Designing a minibinder against a Dilute domain-containing protein

The target is a Dilute domain-containing protein from Mesangiospermae.

Target sequence: MRANHVPPFLVCKLFAQIFSFINAQLFNSLLLRRECCSFSNGEYLKAGLAELEQWCHDATEEFVGLAWDEMKHIRQAVGFLVIHQKPKKTLKEITNDLCPVLSIQQLYRISTMYWDNKYGNCCLDMVPCYFKYENYDDLGLKQCYQQFFLIG

Starting binder sequence: SDELVDRFIEAARSGNGEEAVALLQRMLAEEDDDDDDDDEEITAADFSGLDPVDVVLLFLYWLFLAQRGPGGRELRKYRRVYRRIRRRLQ

Co-folded model of the target and the binder:
């Protein structure tokens, strides 16, 4: 039996479905598990994503590169986690330029989950400050809104 | 036990990634933490080739590597399931 006997459309579908699954699993972990939502874990994930991206580029098939686009949520969330100058970013810069795929609810959830005592005041102080005036109340409403920020 | 592995292999080879992932998740959920099975490291070189089964296993391996910090026990479960699948393919 020859290698690559599988029809091309099935391989393409397989890549897209798996990348979509990985995107959802990693992204939802950041929204549910505080230990995942840190600068240090962001750096770790960024390195892993960079290795996966390089593997995709080394593959010669175009559909592998197209499947990489399915990873958009986790890629932007990790970029958000590793910003060194978070206090200097405006909410508009974050939503429009850095994380256009992420909703305000998702960015708010990541901001409230973020914890980084190891790096002093490099956390997302400016982003939570902007959200204080939008009446995001964490008295039970966060559990009622999980379906609004989780994907997949 | 081997029935889930056979269904996983068939789903991966048919291009049904959604079912292949669901079956792999079932196998992972059935595993308990067990220190006895963590002696051998799995590397990316173990996934040579582009067989659809290898594609699914490689991406899920990278997923568990990316979560290694809080998910060390998940990586051990993956190693056990991975060996089950590879043994079936031999």

All structures and outcomes here are computed predictions, and no binding has been measured.

The first candidate changes R to I at position 13 and S to K at position 14, in the binder's first helix. It is inferior by the score. Neither it nor the starting design is placed reliably on the target, so contacts cannot explain the difference.

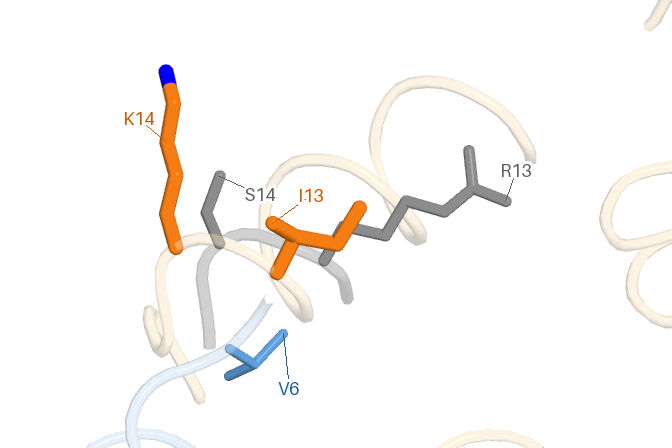
The substitutions at positions 13 and 14 near target V6, with old side chains gray, new ones orange and target residues blue. Only one of the repeated predictions is pictured each time, with dashes for its possible hydrogen bonds; the text follows the consensus of the predictions, so the two can differ.

Returning to the starting design, the next candidate changes G to P at loop position 49. It is far superior by the score and becomes the best design so far. The binder now has a well-defined placement, with the proline against target W55 and A59. Proline probably stiffens the loop while offering a small nonpolar surface.

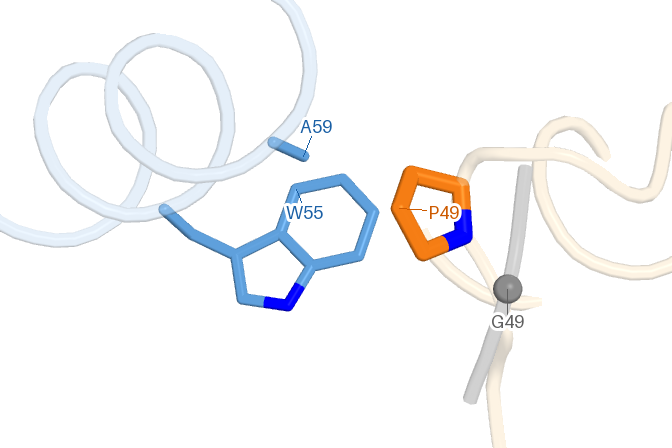
G to P at position 49 beside target W55 and A59, with the old binder superimposed on the new pose.

Changing A to F at position 12 and R to W at position 68 gives a far inferior candidate. The alanine grazed target L14 and the arginine rested against target Y44, but now the whole placement is uncertain. Either bulky ring could be responsible.

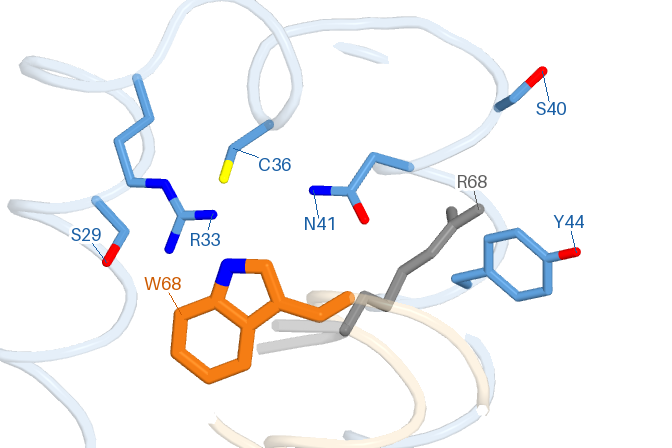
R to W at position 68, with target residues including S29, R33 and Y44.

A candidate with P to V at position 49 and W to T at position 62 is much inferior by the score. Valine keeps the proline's partners and adds target F15 and F63. The tryptophan, in the third helix, lay against target I22, L26, G48, L49 and L52 and hydrogen-bonded to the G48 backbone. Threonine only brushes G48, and the binder shifts. Losing the large ring is a plausible cause, though the two substitutions are not separated.

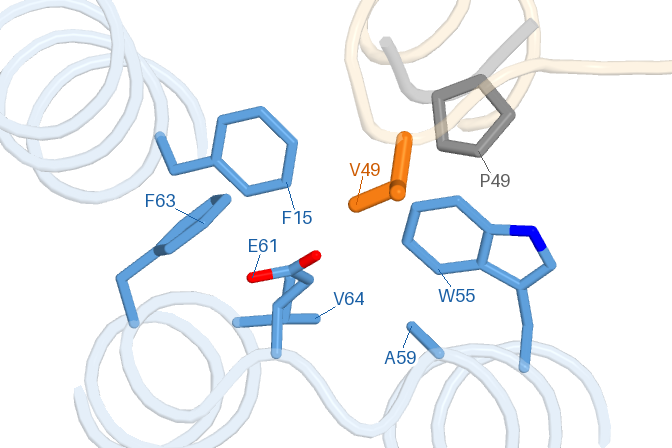
P to V at position 49, with target residues including F15, W55, A59 and F63.

Next come F to Y at position 59 and L to N at position 65, both in the third helix. The result is far inferior. The phenylalanine sat among target F15, I18, F19, I22, L52, W55 and C56, whereas tyrosine reaches only F21 and I22. Its hydroxyl may be unwelcome in that nonpolar pocket, but binder position 65 also loses its backbone hydrogen bond to target Y44.

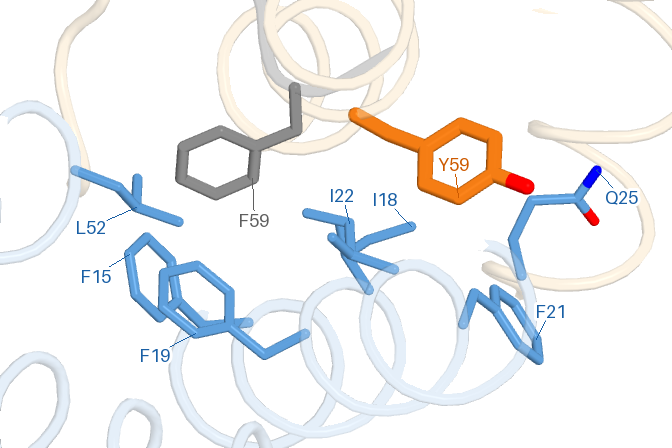
F to Y at position 59, with target residues including F15, I18, F21 and I22.

With V to A at position 56 and F to Q at position 59, the candidate is again markedly inferior. Alanine scarcely reaches target I18, which valine pressed against, and glutamine meets only target I18 and F21. Both substitutions remove nonpolar surface, so either may contribute.

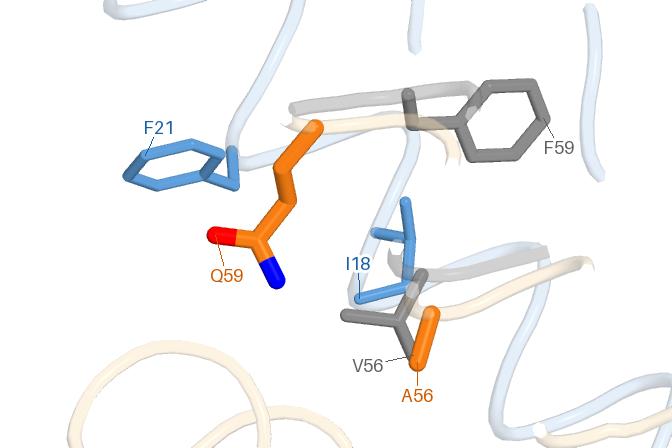
V to A at position 56 and F to Q at position 59 near target I18 and F21, with the old binder superimposed on the new pose.

Changing L to A at position 65 leaves the score about level, and leucine stays. The hydrogen bond to target Y44 comes from the binder's backbone and survives, suggesting that the leucine side chain adds little.

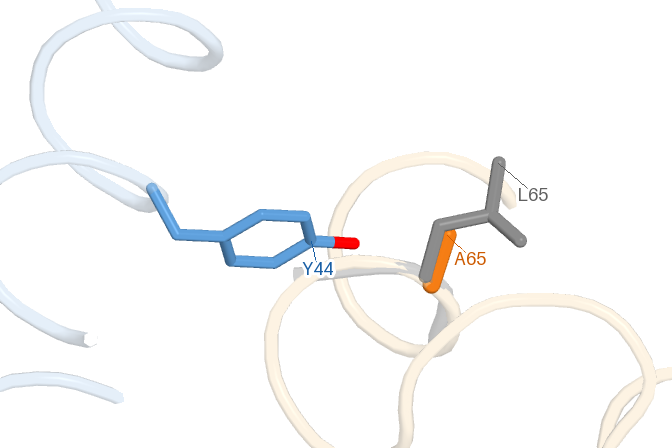
L to A at position 65 beside target Y44.

On its own, W to I at position 62 proves far inferior by the score. Isoleucine touches only target G48 and E51, the hydrogen bond disappears, and the binder moves. A smaller hydrophobic residue apparently cannot replace tryptophan's broad ring and hydrogen bond donor.

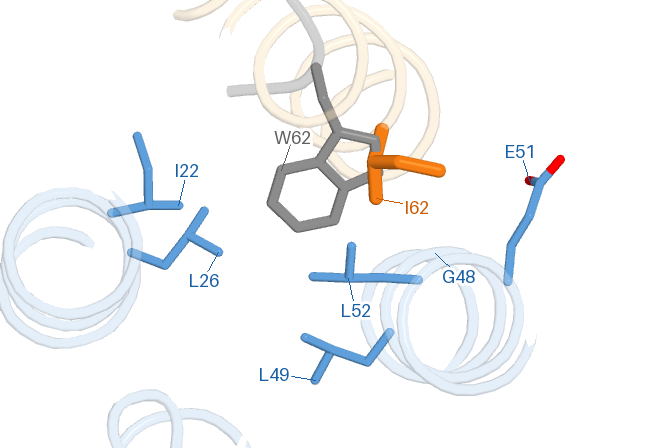
W to I at position 62, with target residues including I22, L26, G48 and E51.

Two loop substitutions, G to D at position 15 and P to L at position 49, yield a greatly inferior candidate. Where glycine made glancing contacts, aspartate lies against target L10 and K13 and hydrogen-bonds to the backbone of target L14. Leucine keeps target W55 but loses A59. The new bond does not rescue the pair, perhaps because proline's rigidity is gone.

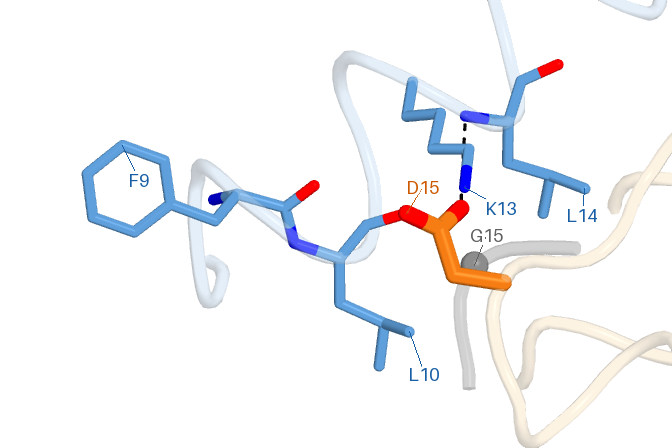
G to D at position 15 near target F9, L10, K13 and L14.

The following candidate carries V to A at position 21, in the second helix, and L to F at position 63, in the third. By the score it is far inferior. Alanine still touches target F21, while phenylalanine loses F21 and keeps target I22, Q25 and L26. Poorer packing around F21 may matter, although so small a change in contacts hardly explains the drop.

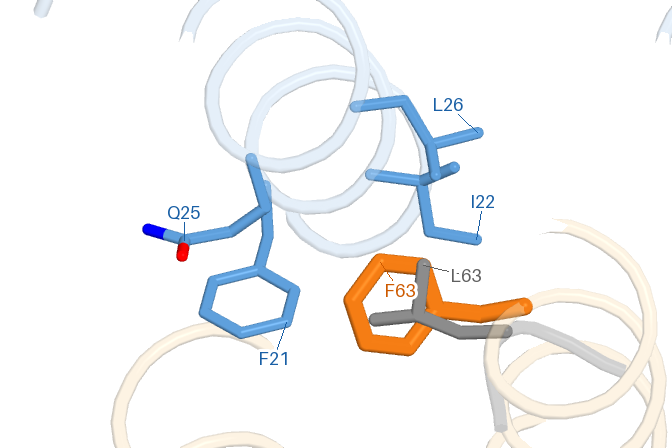
L to F at position 63 near target F21, I22, Q25 and L26.

A single substitution, L to F at position 65, is strongly inferior. The backbone hydrogen bond to target Y44 persists, but other contacts vanish, including binder F59 with target C56 and binder L63 with target F21. Since alanine was tolerated here, the ring may disturb how the helix sits.

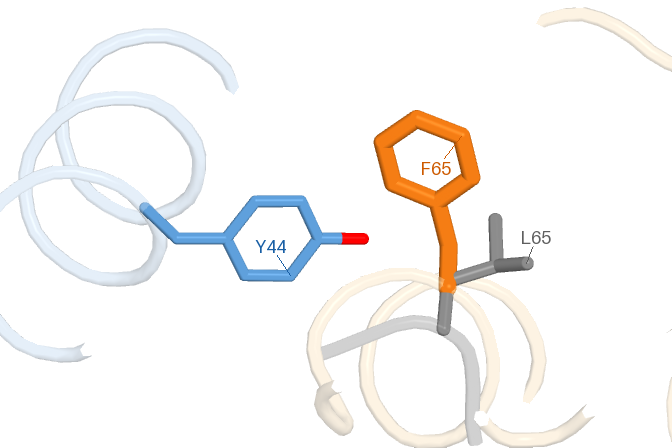
L to F at position 65 beside target Y44.

Changing F to P at loop position 47 also makes the design far inferior. Proline meets target W55 more closely than phenylalanine did, yet the binder shifts and loses contacts with target L14, Q17 and C56. Proline here may force an unsuitable bend in the loop.

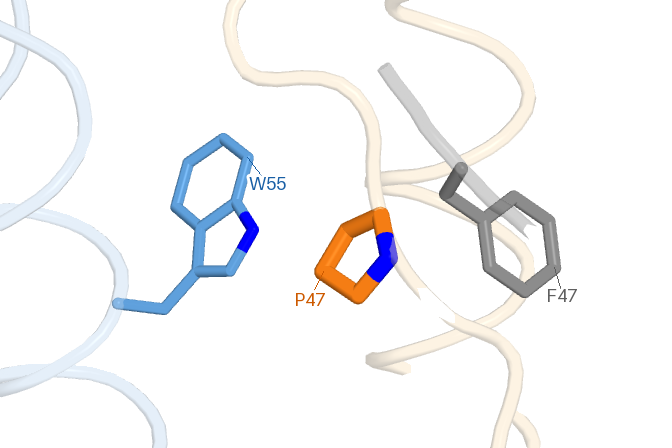
F to P at position 47 beside target W55.

Pairing W to I at position 62 with P to G at position 70 is inferior by the score. Of the tryptophan's partners, isoleucine retains only target L52, and neither residue at position 70 makes a lasting contact. Binder F47 gains packing and a backbone hydrogen bond with target W55, which apparently do not compensate.

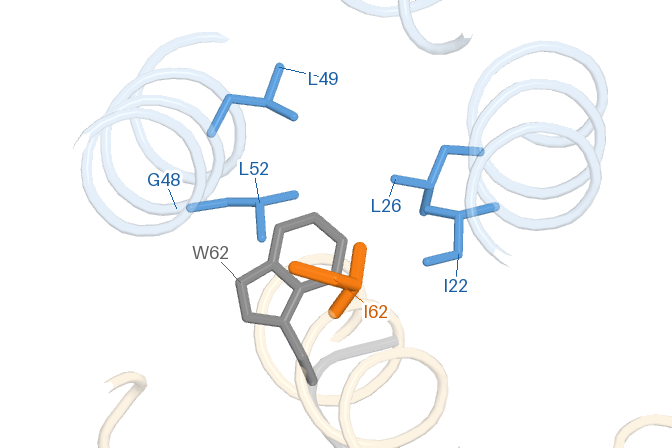
W to I at position 62, with target I22, L26, G48, L49 and L52.

The next candidate changes A to F at position 44 and G to D at position 71, both in loops. It is superior and becomes the best design so far. Alanine only skimmed target W55, whereas phenylalanine lies against target E51 and W55 and makes a backbone hydrogen bond to W55. Position 71 has no persistent contact before or after. The added aromatic packing is the likelier explanation, but neither substitution is tested alone.

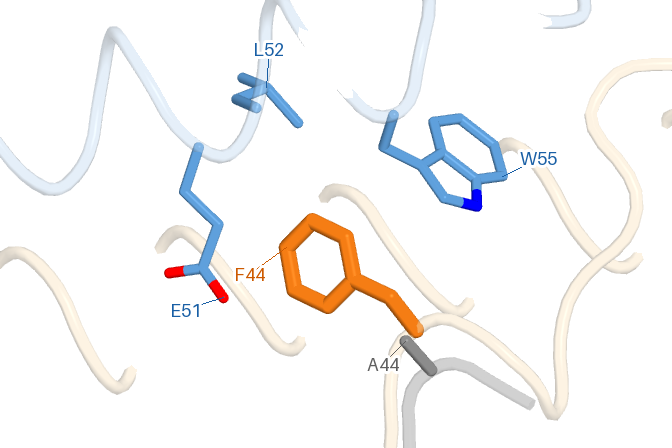
A to F at position 44 near target E51, L52 and W55.

With Q to L at position 67, the score is essentially unchanged, so glutamine remains. It lightly touches target Q25, L26, S29 and R33. Leucine settles against L26 and forms a backbone hydrogen bond to R33, without evident benefit.

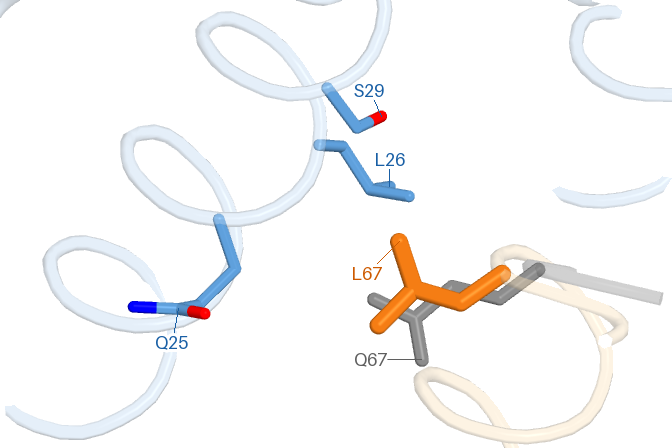
Q to L at position 67 near target Q25, L26 and S29.

Combining F to L at position 59 with L to V at position 65 gives a superior candidate, now the best design so far. Leucine keeps target F15, I18, F19 and L52 while giving up I22, W55 and C56, and valine preserves the backbone hydrogen bond to target Y44. Unlike tyrosine or glutamine, leucine is wholly nonpolar and may fit the pocket comfortably, but the contacts do not show which substitution helps.

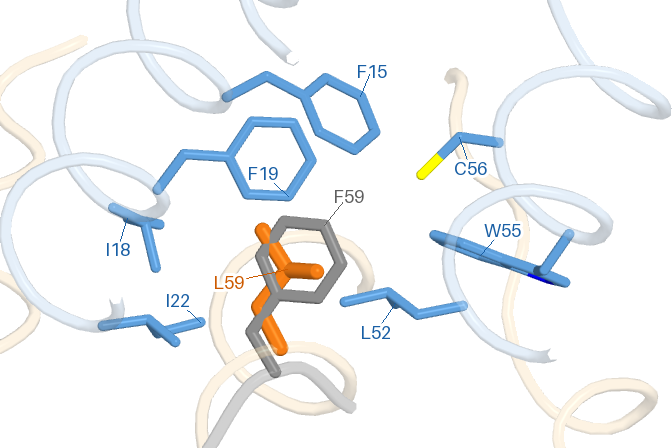
F to L at position 59, with target residues including F15, I18, F19 and L52.

Changing F to Y at position 44 gives a comparable score, and phenylalanine is kept. Tyrosine retains target E51 and W55 but misses L52, which phenylalanine touches in the current design. Either ring seems acceptable.

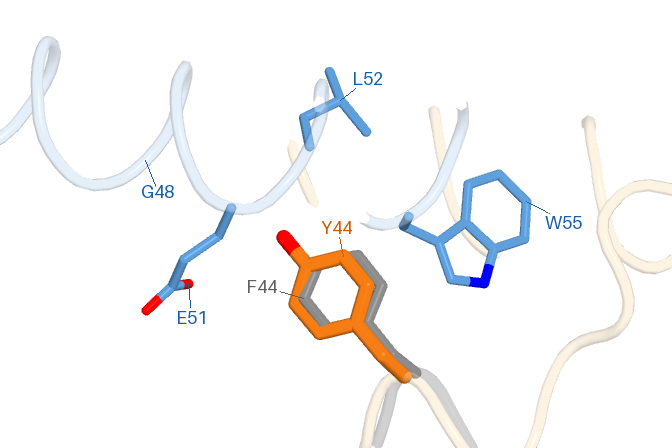
F to Y at position 44 near target G48, E51, L52 and W55.

The best design overall carries A to F at position 44, G to P at 49, F to L at 59, L to V at 65 and G to D at 71. It is far superior to the start by the score, and its interface is predicted with confidence.

Final binder sequence: SDELVDRFIEAARSGNGEEAVALLQRMLAEEDDDDDDDDEEITFADFSPLDPVDVVLLLLYWLFVAQRGPDGRELRKYRRVYRRIRRRLQ

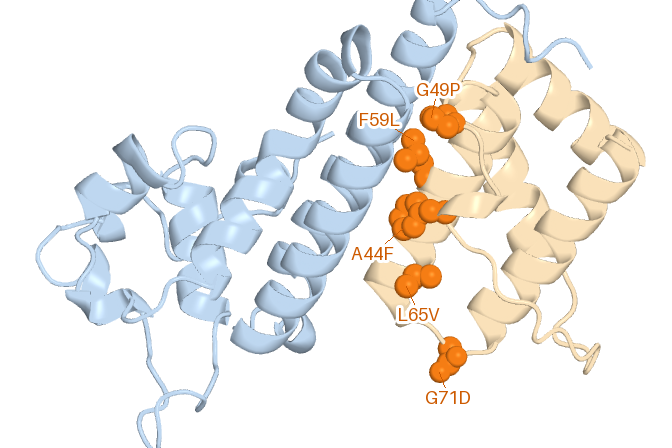
The final complex, with the target pale blue, the binder pale orange and side chains that differ from the start as orange spheres.

For this target, the predictions favor a largely nonpolar helix face supported by a loop. Binder W62 supplies a large ring against target I22, L26, L49, L52 and M71, plus a hydrogen bond to the target's G48 backbone. Binder L59 suits the pocket of target F15, I18, F19 and L52, while binder V55, V56, L58, L60 and L63 extend the aliphatic surface. In the loop, the predictions favor proline at position 49 and an aromatic residue at 44, both against target W55. Binder position 65 reaches target Y44 through its backbone and accepts alanine, valine or leucine.

The predictions disfavor smaller residues at binder position 62, phenylalanine at 65 and proline at 47. Polar groups at 59 and replacements for proline at 49 also look unfavorable, though that evidence comes only from paired substitutions.